The starting design was a 66-residue minibinder against a Uma2 family endonuclease from Micromonosporaceae.

Target sequence, possibly a single domain: MAAPAQEWQWPSSWTEADLRHLPDDGHRYEVFDGSLLVTPPAGETHQDISARLLIALRAAAPDGWRVLQEIGLRCGGRLLIPDLVVLPPHAPRAEADYNDTRKVPPALVVEIESRSTVLMDRGSKPLVYSEAGIPAYWRVERDGTVHIHQQPDDGEPYKLLHTVRKGSTFQVDVPFPMLLDPAAIASR

Starting binder: MDFVAIFYVPPDQKEIAEDLLKEMKEEDPDLKVETEDKGGGLVVALFSEESAVKFHNEFFKRVRAR

The two are predicted to dock like this:
């Protein structure tokens, strides 16, 4: 005997299960406390910076660390898709489409600004990531400038550690030792 | 016309979204926004970077303050 079919309607609050029914159309679908945000796909400049930074992070990453693009994170009541995520070796693989930050938070989240997202990356997203216990947050501008944020204590808002601009480099120690060079990640 | 962002606002946040949009239209009478009542909630489409960012940041702040 089959259970009664659940009548499907537009949800009263968006959840991870609801996202599985969304079209695979290139748009970004993110959830902020039950509301769904839909934005267009990223442009070439953004993706070039993402690819260059991915290569740099993977080259510096110790064995067992995972550097991934555009994976889903569950941050309490928020479902976000950061441009880059750095997971420590003991972070479990997700059982569903989203990694739960309450188990083992990413060591770093990176957002690469586009014209459509620049103020969200400076506003709501760093608040969500710091509350999720993610110790480091990098905001990358289109010219390759990197704003390096770190959480001073668990649950506190990020503080800006350093801004590294084209023409200089900066040695980071978090999430692992790496020489950060804006000129190497800027799009051409 | 292409949207910059679409917000699917659930029923319990609808009034917050409507109040915010009213304020934004008062500040910018030329604001381009499309809305649709759906499932007891509200669909909000915004067509400029400035309006999408302003709506999102303030909406997120108000929802959190509840």
């Amino acid at each position: 005997m089959a259970a009664p079919a659940q009548e499907w309607q537009w949800p009263s609050s968006w959840t991870e299960a609801d996202l599985r029914h969304l079209p695979d159309d290139g748009h970004r679908y993110e959830v902020f406390d039950g509301s769904l945000l839909v934005t267009p796909p990223a442009g070439e400049t953004h993706q070039d910076i993402s690819a260059r930074l991915l290569i740099a992070l993977r080259a510096a990453a110790p064995d067992g660390w995972r550097v991934l693009q555009e994976i889903g994170l569950r941050c309490g009541g928020r479902l976000l898709i950061p441009d880059l995520v750095v997971l420590p070796p003991h972070a479990p693989r997700a059982e569903a489409d989203y990694n739960d930050t309450r188990k083992v938070p990413p060591a770093l989240v990176v957002e690469i600004e586009s014209r459509s997202t620049v103020l969200m990356d400076r506003g709501s997203k760093p608040l969500v990531y710091s509350e999720a216990g993610i110790p480091a947050y990098w905001r990358v501008e289109r010219d390759g400038t990197v704003h390096i944020h770190q959480q001073p204590d668990d649950g506190e808002p990020y503080k800006l550690l350093h801004t590294v601009r084209k023409g200089s480099t900066f040695q980071v120690d978090v999430p692992f030792p790496m020489l950060l060079d804006p000129a190497a990640i800027a799009s051409r | 016309m292409d949207f910059v962002a679409i917000f699917y606002v659930p029923p319990d946040q609808k009034e917050i979204a409507e109040d915010l949009l009213k304020e934004m239209k008062e500040e910018d009478p030329d604001l381009k926004v499309e809305t649709e009542d759906k499932g007891g909630g509200l669909v909000v489409a915004l067509f400029s970077e400035e309006s999408a960012v302003k709506f999102h940041n303030e909406f997120f702040k108000r929802v959190r303050a509840r």

The binder's first strand lay alongside a target strand, with binder I6 and Y8 making backbone hydrogen bonds to target V38 and L36. Its second helix rested against target F32 and the stretch from R115 to E131. All structures and binding changes here were computed, not observed in an experiment. Each mutant was built on the baseline, meaning the best design up to that point.

## V9Y+V63K

Carrying V9Y+V63K, the binder was predicted to bind far worse than the start. Tyrosine on the first strand made fuller contact with target S35, but lysine on the second helix gave up a faint touch on target D33. Binder E49 and F60 also lost target R115 and F32, respectively. Neither swap can be blamed alone.

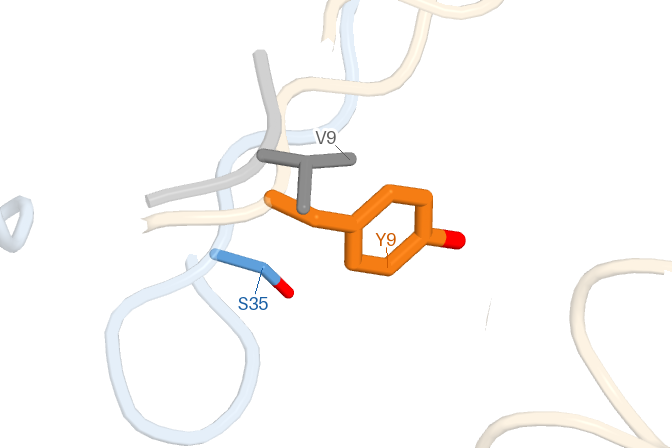
V9Y beside target S35, with the old side chain gray, the new one orange and the target blue. These views use one predicted model apiece and draw its polar contacts as dashes; the discussion ignores those that don't recur across predictions.

## E49D+V53D

Honestly, the E49D+V53D mutant looked like an improvement in predicted binding. On the second helix, D49 kept target R115 and added S116. Where V53 had met only target L119, D53 also reached T117 and V118 and hydrogen-bonded to the backbone of V118, L119 and M120. Aspartate suits the exposed amides at the start of a helix, which may explain the gain. This became the baseline.

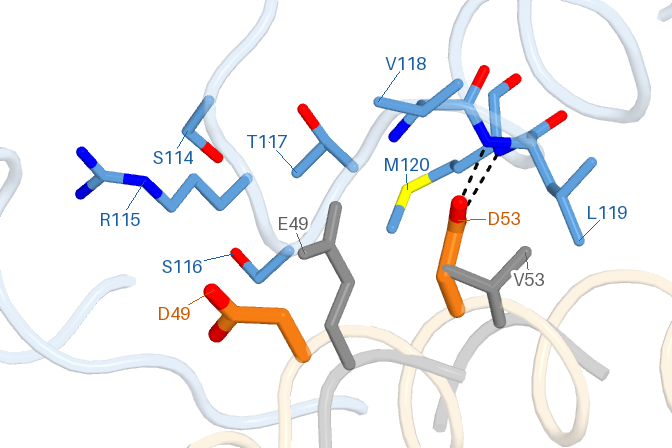
E49D+V53D along target residues S114 to M120.

## K38F+G39Y

Summary for K38F+G39Y: a large predicted setback. K38, on the second strand, had rested against target W10 and bonded to it through its own backbone, while loop residue G39 grazed it. The mutant could not be placed reliably, so crowding by the new rings is only a guess.

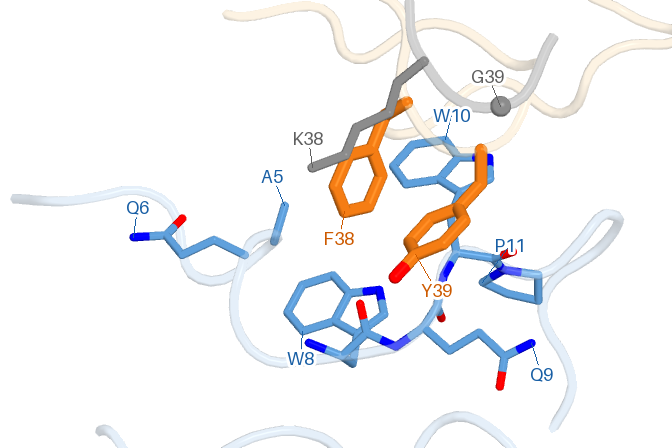
K38F+G39Y laid onto the earlier pose, near target W8 and W10.

## Q13R+D53I

With Q13R+D53I, modelled binding fell far below the baseline. Loop residue R13 kept glutamine's bond to the target D33 backbone and added contact with G34. I53 still met target L119, but its hydrocarbon side chain could not make aspartate's backbone bonds, a plausible source of the loss.

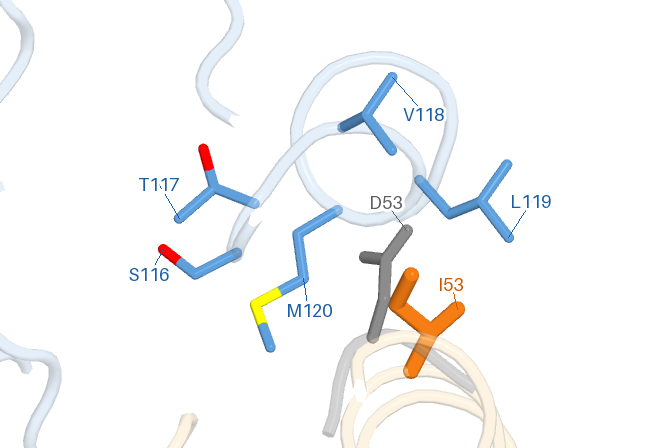
D53I facing target S116 to M120.

## N57S

The N57S mutant looked like a step forward in the predictions. On the second helix, asparagine had touched target L119 and bonded to the S124 backbone. Serine dropped that bond but touched both L119 and M120, and binder F3 gained target T39 and P40. The smaller side chain perhaps let the binder settle more snugly. The swap was kept.

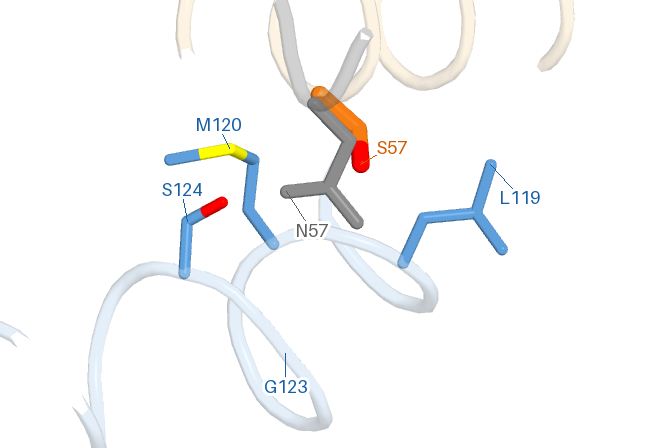
N57S near target L119, M120 and S124.

## K38W+A52L

The computed verdict on K38W+A52L: a severe setback. K38 had leaned on target W10, and A52, on the second helix, had skimmed target S116. Both swaps added bulk, but no trustworthy bound arrangement emerged to show whether that mattered.

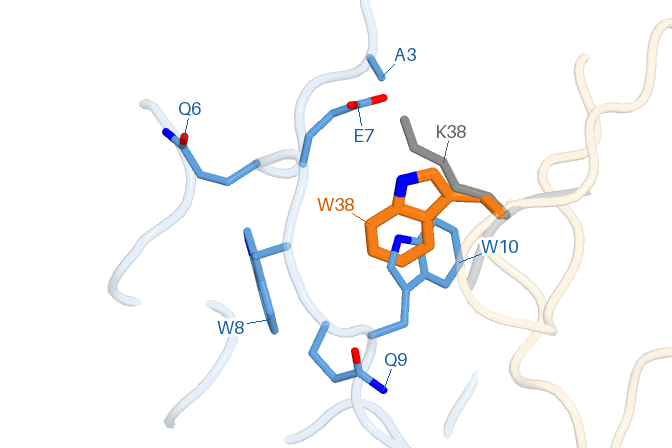
K38W laid onto the earlier pose, by target W8 and W10.

## V4P

Carrying V4P, the binder was heavily impaired in predicted binding. Valine on the first strand had lightly brushed target V38, T39, P40 and S116, whereas proline brushed only P40. Neighboring binder F3 lost target V38 and T39. Proline restricts the backbone and lacks an amide hydrogen, so it probably distorted the strand's start.

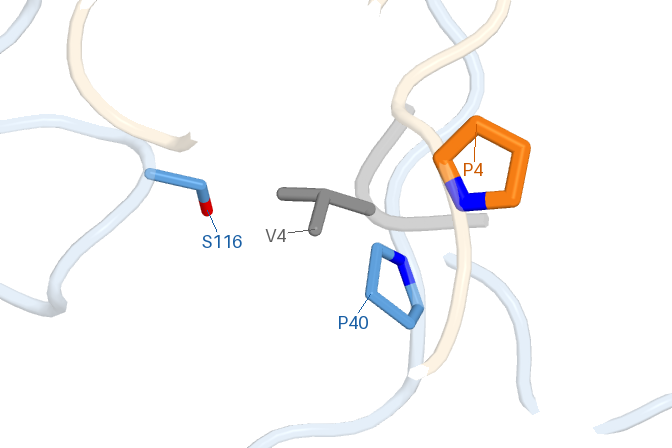
V4P with target P40 and S116.

## F3M+K38R

Frankly, F3M+K38R looked like a step backward in modelled binding. Loop residue F3 had nestled against target H27, V38, T39 and P40, and methionine left them all for target M1. R38 touched target W10 as lysine had, making the missing ring the likelier cause.

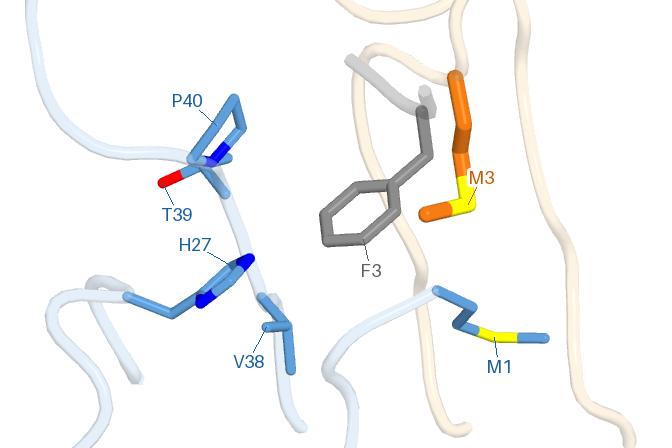
F3M with target M1, H27 and V38 to P40.

## F3M+R64H

Summary for F3M+R64H: a steep predicted decline. Methionine again abandoned the phenylalanine site, this time finding no lasting partner. On the second helix, R64 had formed a salt bridge with target E131 while sitting near the like-charged target R78. Histidine exchanged both for a hydrogen bond to R78.

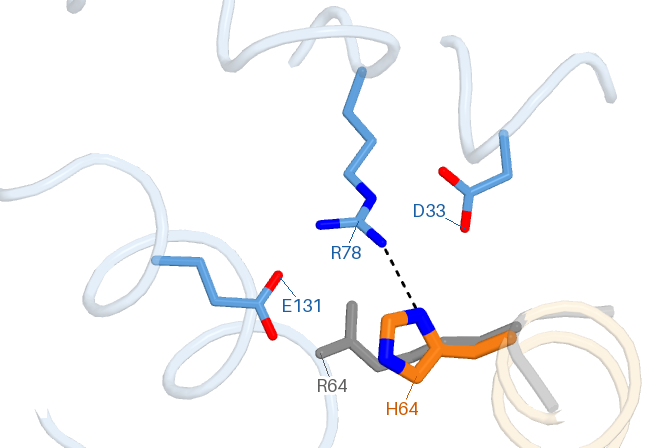
R64H among target D33, R78 and E131.

## F7Y+V9I

With F7Y+V9I, the binder was expected to bind better than the baseline. Locally, little changed on the first strand: position 7 still met target L37, and position 9 still grazed target W10 and S35. Binder H56 regained a hydrogen bond to target S124 and binder F60 reached target S35, while binder D49 and D53 shed some contacts. A subtle repositioning may have helped. Both swaps were carried forward.

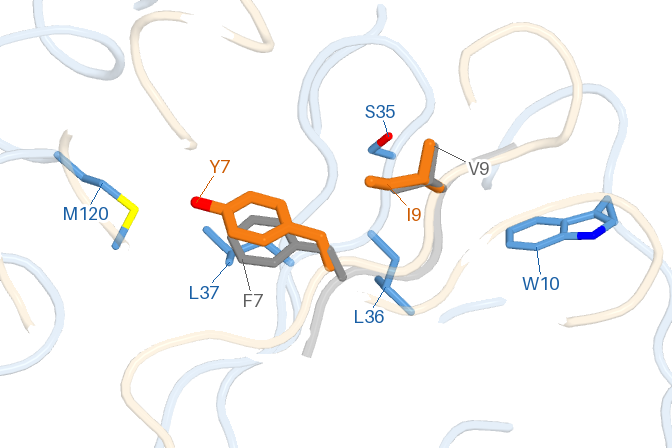
F7Y+V9I beside target W10, S35 and L37.

## V4I

Honestly, the V4I mutant looked like a wash in the predictions. Isoleucine touched target S116 just as valine did, and both branched side chains suit a strand. The baseline kept valine.

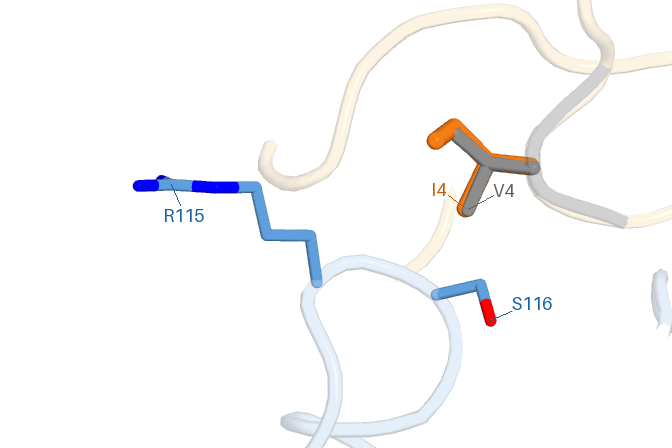
V4I near target R115 and S116.

## A5L+R64H

In short, A5L+R64H was computed to be neutral, and it was not kept. Leucine on the first strand firmed up alanine's faint contact with target L37. H64 lost the bridge to target E131 but met L127. Either that bridge was dispensable or the swaps offset each other.

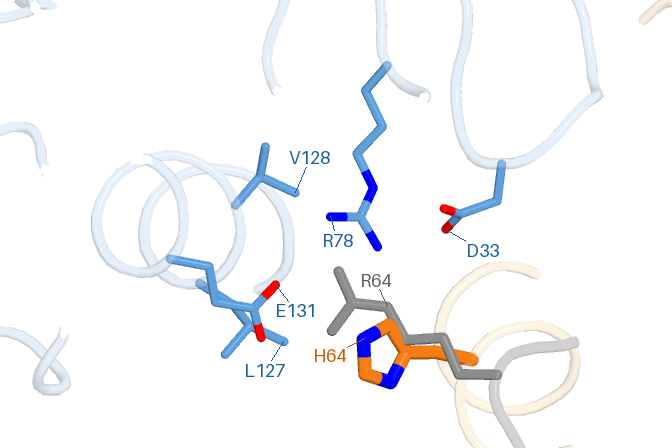
R64H with target R78, L127 and E131.

## D49N+D53E

Carrying D49N+D53E, the binder was essentially unchanged in predicted binding, and the baseline stood. N49 replaced a contact with target R115 by a bond to its backbone. E53 touched target L119 like D53, whose earlier backbone bonds were no longer evident in this baseline. Either acid seemed acceptable there.

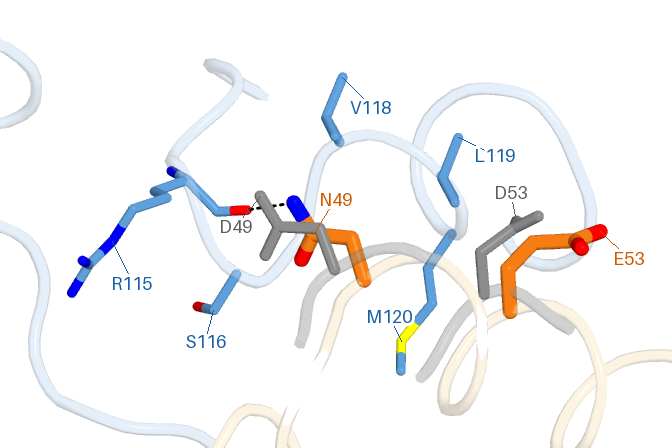
D49N+D53E beside target R115 and L119.

## P10R+E36Q

The P10R+E36Q mutant looked like a big step backward in computed binding. Loop residue P10 had lain against target W10, G34 and S35. Arginine made hydrogen bonds with target D33 and S35 but left W10, and binder Y8 lost target W8. Position 36, on the second strand, stayed off the interface. Proline's shape was probably worth more than the new bonds.

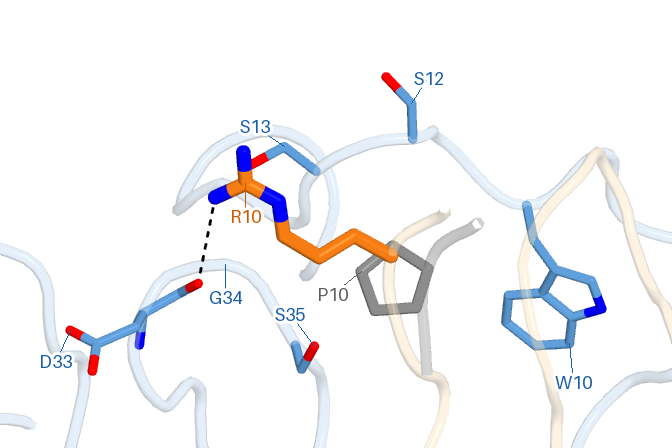
P10R near target W10, S13 and D33 to S35.

## Y7K

Summary for Y7K: a neutral change in predicted binding. Lysine preserved the contact with target L37, presumably through its long hydrocarbon stem, and bonded to target S35. Contacts around the target's tryptophans shuffled. A ring appeared optional here, though the baseline retained tyrosine.

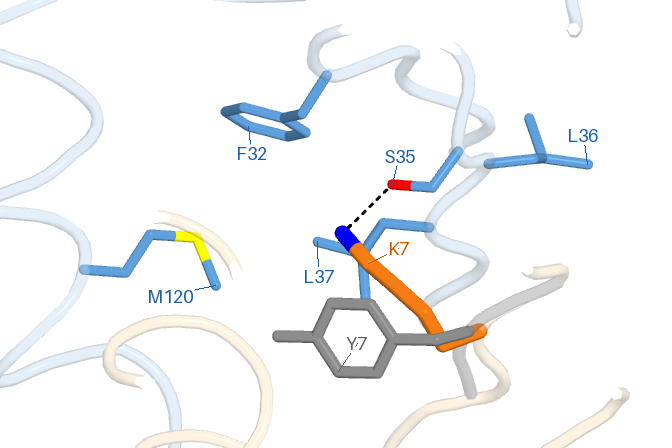
Y7K beside target S35 and L37.

## Y7R+K38N

With Y7R+K38N, modelled binding was weaker than the baseline's. R7 kept target L37 and added F32 and a bond to S35. N38 touched target W10 but lost lysine's backbone bond to it and the contact with W8, while binder F3 slipped off target V38 to P40. Those losses may have outweighed the gains.

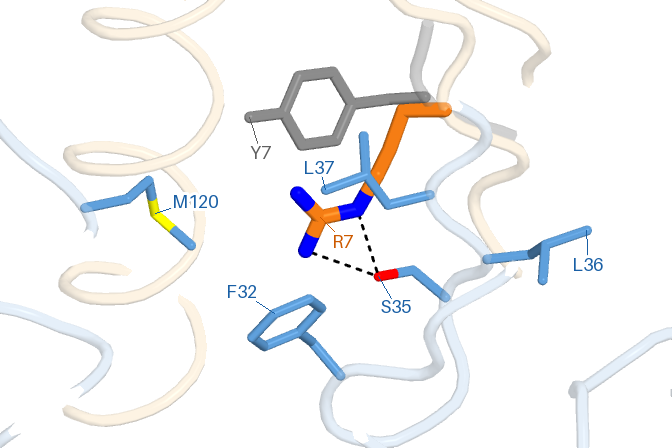
Y7R with target F32, S35 and L37.

## Y7M+Q13Y

Frankly, the Y7M+Q13Y mutant looked far worse in the predictions. Methionine let go of target L37, only skimming S35 and L36. Y13 stayed near target D33 and S35 without glutamine's hydrogen bonds to them. Either loss could have contributed.

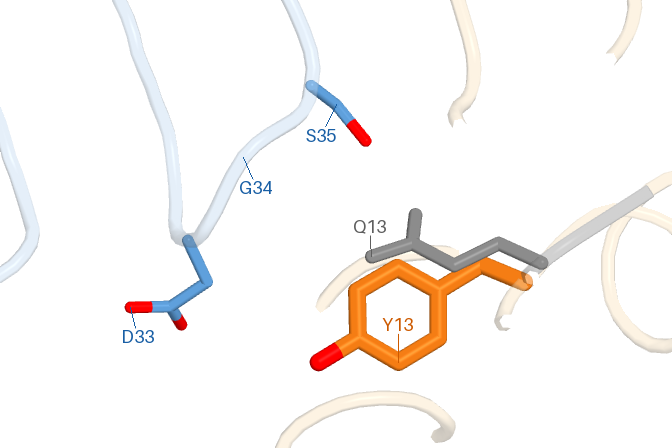
Q13Y by target D33, G34 and S35.

## L42V+H56Y

The predicted result for L42V+H56Y: a major setback. On the third strand, V42 lost leucine's slight touch on target W10. On the second helix, Y56 kept target F32 and M120 and added L37, but lacked histidine's bond to S124. The larger ring may have fitted this partly polar site poorly, although it was never tried alone.

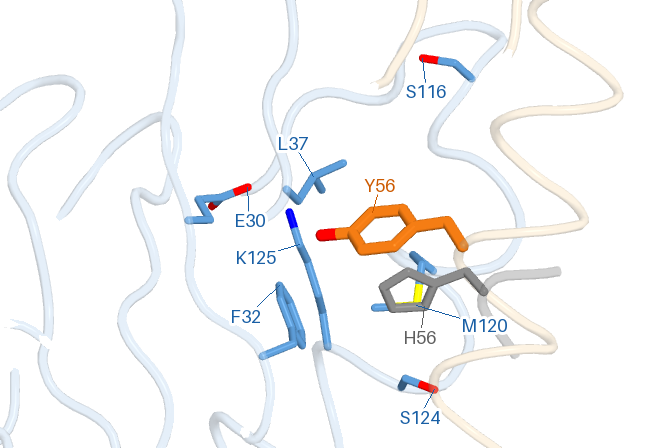
H56Y among target F32, L37, M120 and S124.

## What the predictions favor

The best design carried F7Y+V9I+E49D+V53D+N57S and was predicted to bind far better than the start, with a confidently modelled interface.

Final binder: MDFVAIYYIPPDQKEIAEDLLKEMKEEDPDLKVETEDKGGGLVVALFSDESADKFHSEFFKRVRAR

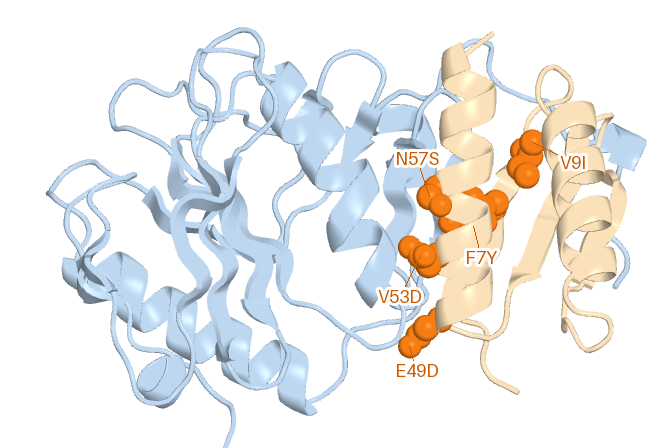
The final complex, with the target pale blue, the binder pale orange and the changed side chains as orange spheres.

The predictions favor a binder that pairs with the target's strand through binder I6 and Y8, with an aromatic F3 against target H27 and V38 to P40. Binder position 4 suits a branched side chain, and position 7 needs to reach target L37, as tyrosine and lysine did. Binder P10, Q13 and K38 seem worth preserving for their contacts with target W8, W10 and D33 to S35, though each was changed only alongside another swap.

On the binder's second helix, they favor an acid at 53 near target L119, a short polar residue at 49, serine at 57, histidine at 56 bonding to target S124, and the untested F60 ring against target F32. They argue against proline at binder position 4 and, less directly, against methionine at 3, a hydrophobic residue at 53, and large aromatics at 9, 13, 38 or 56.